Our target was a dinitrogenase iron-molybdenum cofactor biosynthesis protein from the PVC group, possibly just one domain: MNVVITSTSGNLADPVDMHFGRAKYFILAHTKTGQATAHDNSPNMQARQGAGIQSAETVAKLGAEVVITGSVGPKAYRALQAAGIKVALVEEVCSGTEALRRFKANELPVLDKPNAEGHSF

The starting minibinder had 94 residues: MEGLLEFLREAERRIRSGEESEEEAQEEVGLGLRVFIIAVESGNESVIRYAKEHREELKRYLRELYEKAEGAEPSDRIEFLRREIEEVLKILSQ

The predicted pose of the binder on its target:
């Protein structure tokens, strides 16, 4: 399964970035092989408007089936929904490693509506 | 169905309830479908599988939209939504 974790750095050991649309990095993790690659999201993070939608395009292009993050705004959520990309929610900051472990153990709730207001968040 | 179909049905609902203008909804639907098309064209197997499994449901939804448009005022027909679904169905037939 192809899972994307929003990350403050690109290192799974570092914290999850709790805001999807302006996350600094996406870590693409393959849950069956254990392979993980970091992808810099600086162009989308710096966008004045539409960062959440542009980030949704990016994770779709990466082959994401699930995004692990802390919050998703309404427009980004709907864009992910259009592509059938699910959002697994971390409720409190933890490492990407811990978030991925919880996901594999089915401990992360799947978001069924947006949980952030407004602009890009 | 939860992905594309739910996204489209929620867009229809917002237009009909007056929650969004048709112009705002058209922009949002176009952006969401762009994400979907990028996923398909990038070889996202999960997205392709979901789309193929729900193709018949999407055809039924398109038929519902045509039926609602019969006898309706032009402003209530939501023509762009029917056109976008037709385009998606063309992509899925490739």
């Amino acid at each position: 399964m192809n899972v994307v974790i929003t990350s403050t750095s690109g290192n799974l050991a570092d914290p999850v970035d709790m805001h999807f649309g302006r996350a600094k990095y996406f870590i693409l993790a393959h849950t069956k092989t254990g392979q993980a690659t970091a992808h810099d999201n600086s162009p989308n993070m710096q966008a004045r408007q539409g960062a959440g939608i542009q980030s949704a395009e990016t994770v779709a292009k990466l082959g994401a089936e699930v995004v692990i993050t802390g919050s998703v705004g309404p427009k980004a959520y709907r864009a992910l929904q259009a592509a059938g990309i699910k959002v697994a929610l971390v409720e409190e900051v933890c490492s990407g490693t811990e978030a991925l472990r919880r996901f594999k153990a089915n401990e992360l709730p799947v978001l069924d509506k947006p949980n952030a207001e407004g602009h890009s968040f | 169905m939860e992905g594309l179909l739910e996204f489209l049905r929620e867009a229809e609902r917002r237009i009909r309830s007056g929650e969004e203008s048709e112009e705002e909804a058209q922009e949002e639907v176009g952006l969401g479908l762009r994400v979907f098309i990028i996923a398909v064209e990038s070889g996202n197997e999960s997205v392709i599988r979901y789309a193929k499994e729900h193709r018949e449901e999407l055809k039924r939804y398109l038929r519902e939209l045509y039926e609602k448009a019969e006898g309706a005022e032009p402003s209530d027909r939501i023509e762009f939504l029917r056109r976008e679904i037709e385009e998606v169905l063309k992509i899925l037939s490739q």

The site was largely helical, with target A56, A60, A79, A82 and A83 offering a nonpolar surface alongside charged E57, K61 and R78. Every structure and change in binding here was computed, and none was measured. Each design modified the best so far, which I'll call the template.

We began with L4Q and F36W. Binder L4 had touched target A82, and F36 target A82 and A83. The variant was predicted to bind about as well as the template, which stayed. Q4 only grazed the target, while W36 kept both alanine contacts, suggesting room for a larger ring.

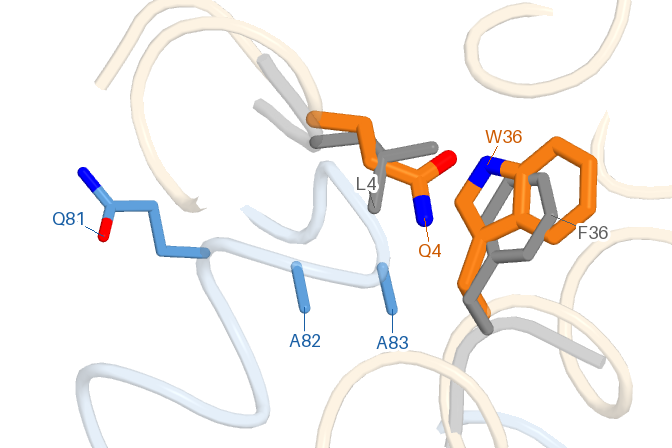
L4Q and F36W near target Q81, A82 and A83, with old side chains gray, new ones orange and target residues blue. Throughout, dashed lines are the polar contacts of just the one model drawn; the description keeps to bonds found in a majority of the models.

Next came E2D and I38L. Binder E2 had no steady contact, and I38 lay against target E57 and K61. The computed call was improved binding, and this became the template. D2 hydrogen-bonded to target Q81, and L38 kept isoleucine's partners. Either the added bond or leucine's shape could have helped.

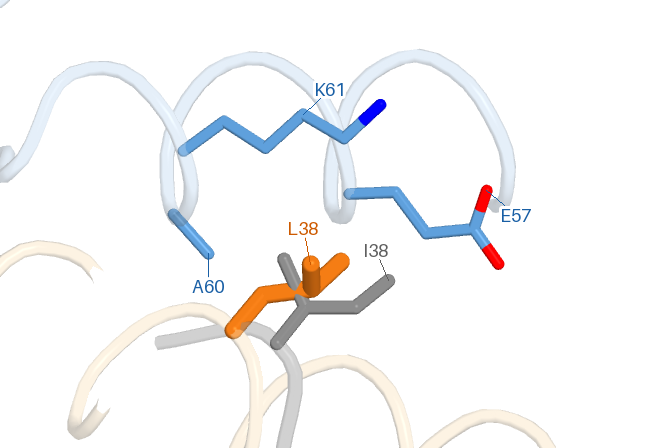
I38L beside target E57, A60 and K61.

Then we had L31I and A39D. Binder L31 had rested on target I53, while A39 skimmed target A60 and A83. Predicted binding fell far below the template's. No reliable pose emerged, but burying a charge against alanines would plausibly be costly.

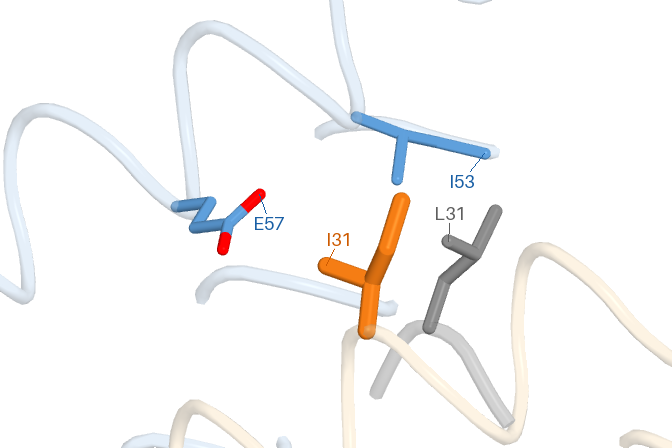
L31I beside target I53 and E57.

Let's talk about A39Y and S42L. Binder A39 sat near those same alanines, and S42 hydrogen-bonded to target A60's backbone and touched target K61. The pair hurt predicted binding badly. The complex could not be modelled confidently. Tyrosine may have been too large, and leucine cannot make serine's side-chain hydrogen bond.

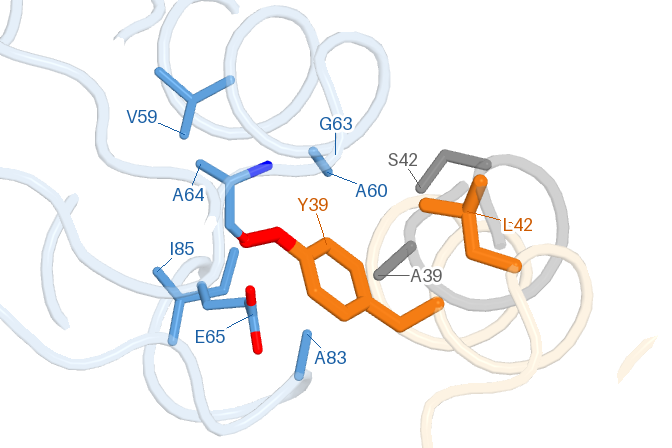
A39Y and S42L near target A60, G63, A64 and A83.

The next design carried L4N and F7I. Binder L4 had shared a backbone hydrogen bond with target A82, and F7 had covered target R78 and A82. The modelled hold was much looser. In a different pose, N4 touched target A82 without that bond, and I7 reached only target R78. Asparagine, a poor helix former, may have unsettled the first helix.

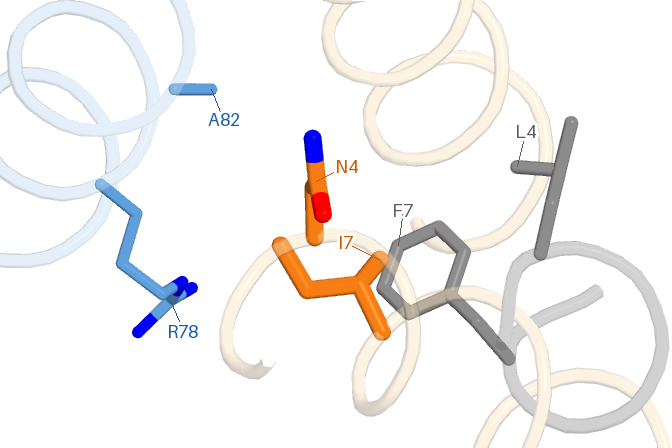
L4N and F7I near target R78 and A82, with the old binder laid onto the new pose.

We moved to G32M and R34S. Binder G32 had brushed target A79 and A82, and R34 had formed a salt bridge with target E57. This variant was expected to bind less avidly than the template. M32 pressed on target R78 and A79, S34 scarcely reached target E57, and the pose shifted, breaking binder E28's bridge to target R78. Added bulk or lost charge could explain it.

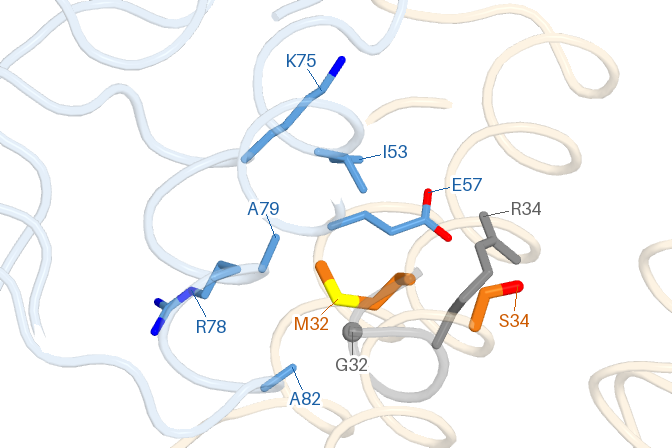
G32M and R34S near target E57, R78 and A79.

Now take E10D and L38F. Binder E10 had grazed target Q81, and L38 lay on target E57 and K61. The prediction was for greatly weakened binding. D10 had no steady contact, and F38 kept leucine's partners. The contacts hardly explained so large a drop.

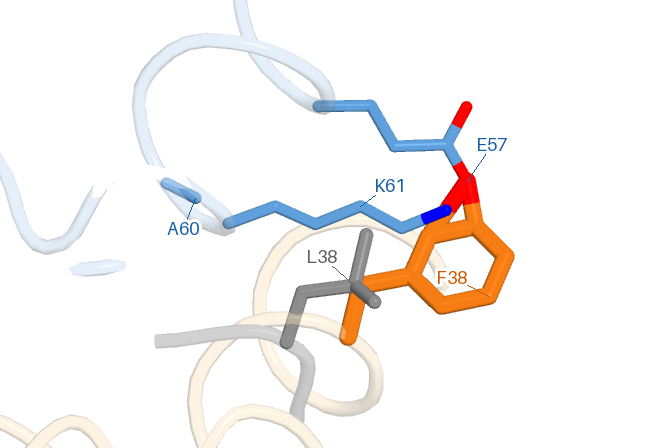
L38F beside target E57, A60 and K61.

Then came F7V and R34K. Binder F7 had covered target R78 and A82, and R34 had paired with target E57. Computed binding surpassed the template's, so both swaps were carried forward. V7 touched target Q81 and A82, and K34 preserved the salt bridge. Compact valine may have fitted better, though lysine could equally have contributed.

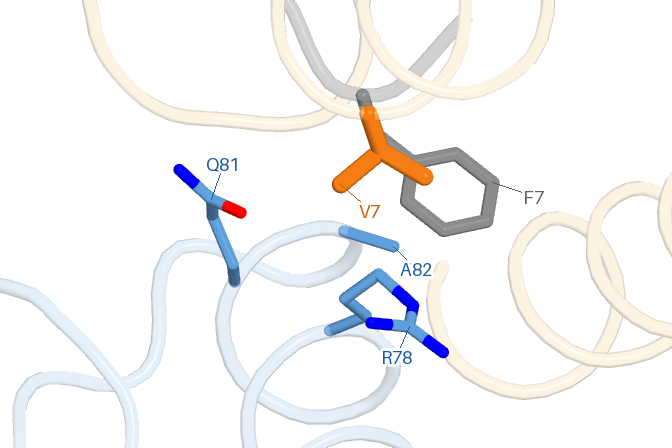
F7V beside target R78, Q81 and A82.

In the third helix we had E45Q and V47Y. Binder E45 had no regular partner, while V47 rested on target A83. These swaps did heavy damage to predicted binding. No trustworthy pose remained, perhaps because tyrosine overfilled valine's space.

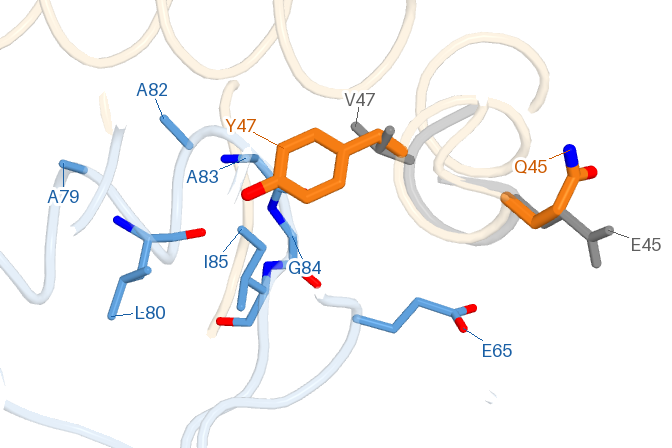
E45Q and V47Y near target E65, A83 and G84, with the variant laid onto the earlier pose.

Two loop swaps followed, D2T and N44H. In this template, binder D2 formed a salt bridge with target K86, and N44 hydrogen-bonded to target A64's backbone. The predicted grip loosened greatly. T2 touched target Q81, and H44 target G63 and I85. Packing had replaced both polar links, apparently a poor trade.

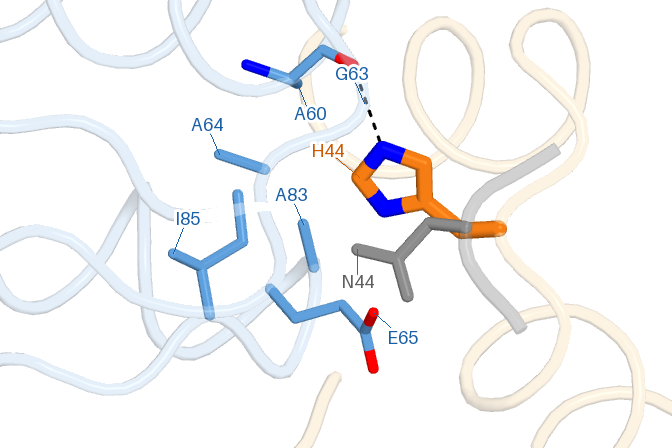
N44H near target G63, A64 and I85.

Next were L4A and E28S. Binder L4 had leaned on target A82, while E28 touched target K75 and bridged to target R78. The variant was predicted to bind less avidly than the template. A4 made a backbone hydrogen bond with target A82, but S28 barely reached target R78. Losing the charge pair or leucine's packing may have mattered.

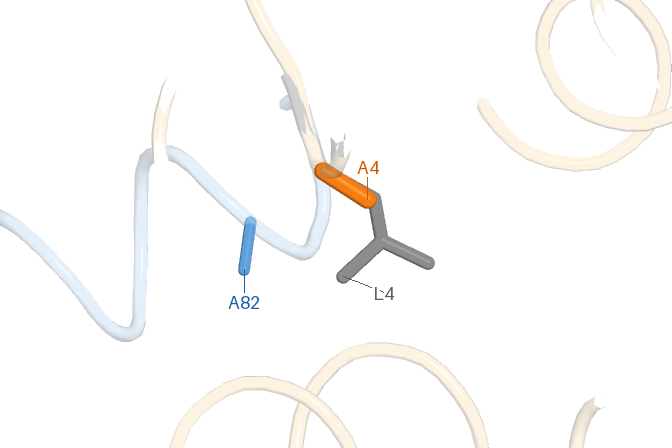
L4A beside target A82.

Let's talk about L31A and E45R. Binder L31 had sat on target I53, and E45 had no steady contact. The computed verdict was better binding, giving a new template. A31 still touched target I53, R45 found no lasting partner, and binder L38 gained target A60. The smaller side chain may have let the helix settle closer, although the charge reversal could have helped indirectly.

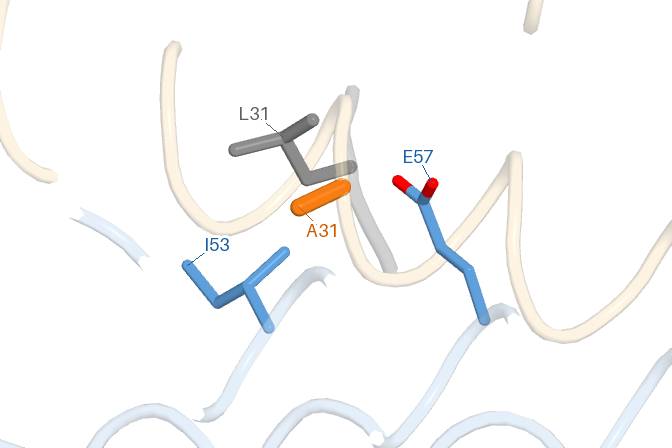
L31A beside target I53 and E57.

Then A31L and L38I restored two starting residues. Binder A31 had touched target I53, and L38 target E57, A60 and K61. Modelled binding underperformed the template's. Both positions kept their partners, but binder L4 and N44 lost their hydrogen bonds to the target backbone. Side-chain shape here seemed to affect how the whole binder sat.

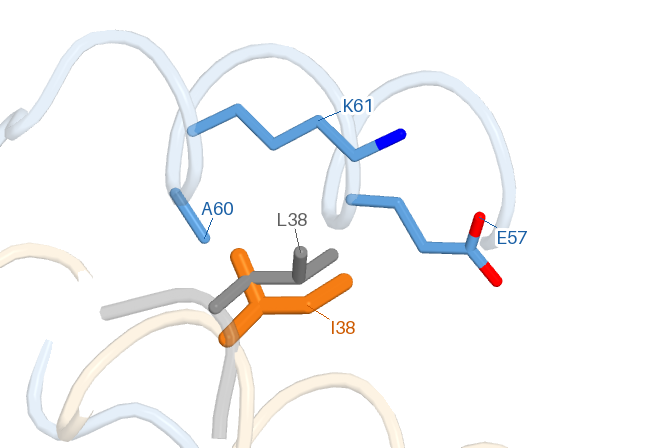
L38I beside target E57, A60 and K61.

We turned to V35Q and S42R. Binder V35 had nestled against target A56, E57 and A79, and S42 had bonded to target A60's backbone. Predicted binding suffered severely. There was no dependable pose, and long polar side chains probably suited these close quarters poorly.

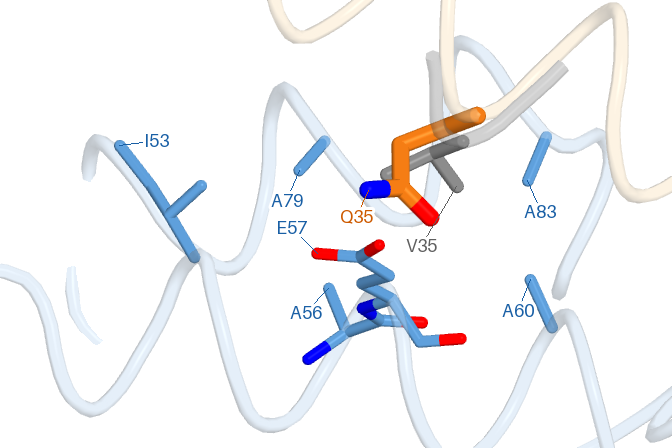
V35Q near target A56, E57 and A79.

Consider E28K and V35A. Binder E28 had paired with target R78, and V35 had met target A56, E57 and A79. The computed hold was looser. K28 touched target K75 but made no bridge, and A35 retained only target A79. Like charges and thinner packing were both plausible causes.

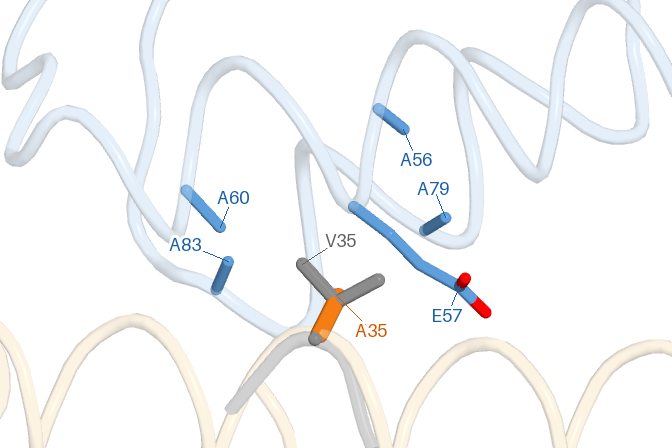
V35A near target A56, E57 and A79.

Then we had E28D and S42L. Binder E28 had bridged to target R78, and S42 had bonded to target A60's backbone. The variant was expected to bind far less avidly than the template. D28 bridged to target K75 and R78, while L42 touched target K61 and G63 without serine's bond. Binder L4 and N44 also lost their bonds to the target backbone. With the charge pairing preserved, S42L was the likelier cause.

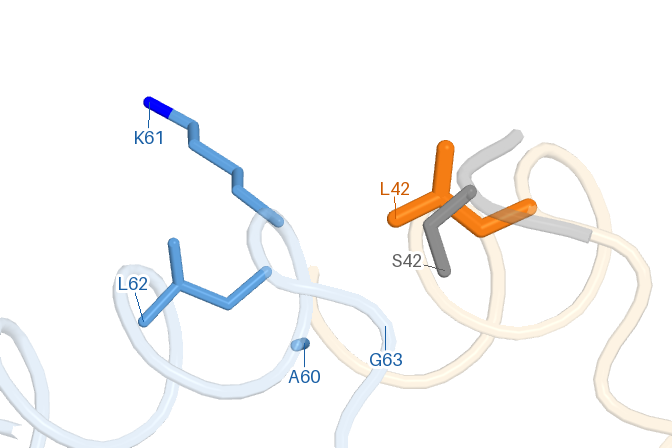
S42L beside target A60, K61 and G63.

The best design therefore carried E2D, F7V, L31A, R34K, L38I's reverse I38L, and E45R. It had a confidently modelled interface and was predicted to bind far better than the start: MDGLLEVLREAERRIRSGEESEEEAQEEVGAGLKVFILAVESGNRSVIRYAKEHREELKRYLRELYEKAEGAEPSDRIEFLRREIEEVLKILSQ

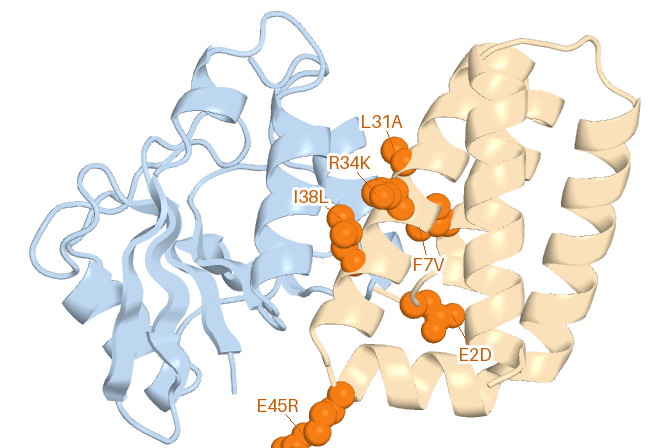
The final complex, with the target pale blue, the binder pale orange and side chains that differ from the start as orange spheres.

So what did this target want? The swaps came in pairs, so individual preferences remain inferences. The predictions favored modest nonpolar side chains on the binder: L4 and V7 against target A82, A31 against target I53, V35 against target A56 and A79, L38 over target E57, A60 and K61, and V47 against target A83. They favored binder S42 and N44 for hydrogen bonds to the backbone of target A60 and A64. They also favored acids at binder positions 2 and 28, the latter facing target R78, and a base at 34 near target E57.

What they disfavored were designs that put bulk at binder positions 32, 39, 42 or 47, a ring at 38, a charge at 39, or a shorter or polar side chain at 35. Above all, every design that gave up binder S42 or N44 was predicted to bind far worse.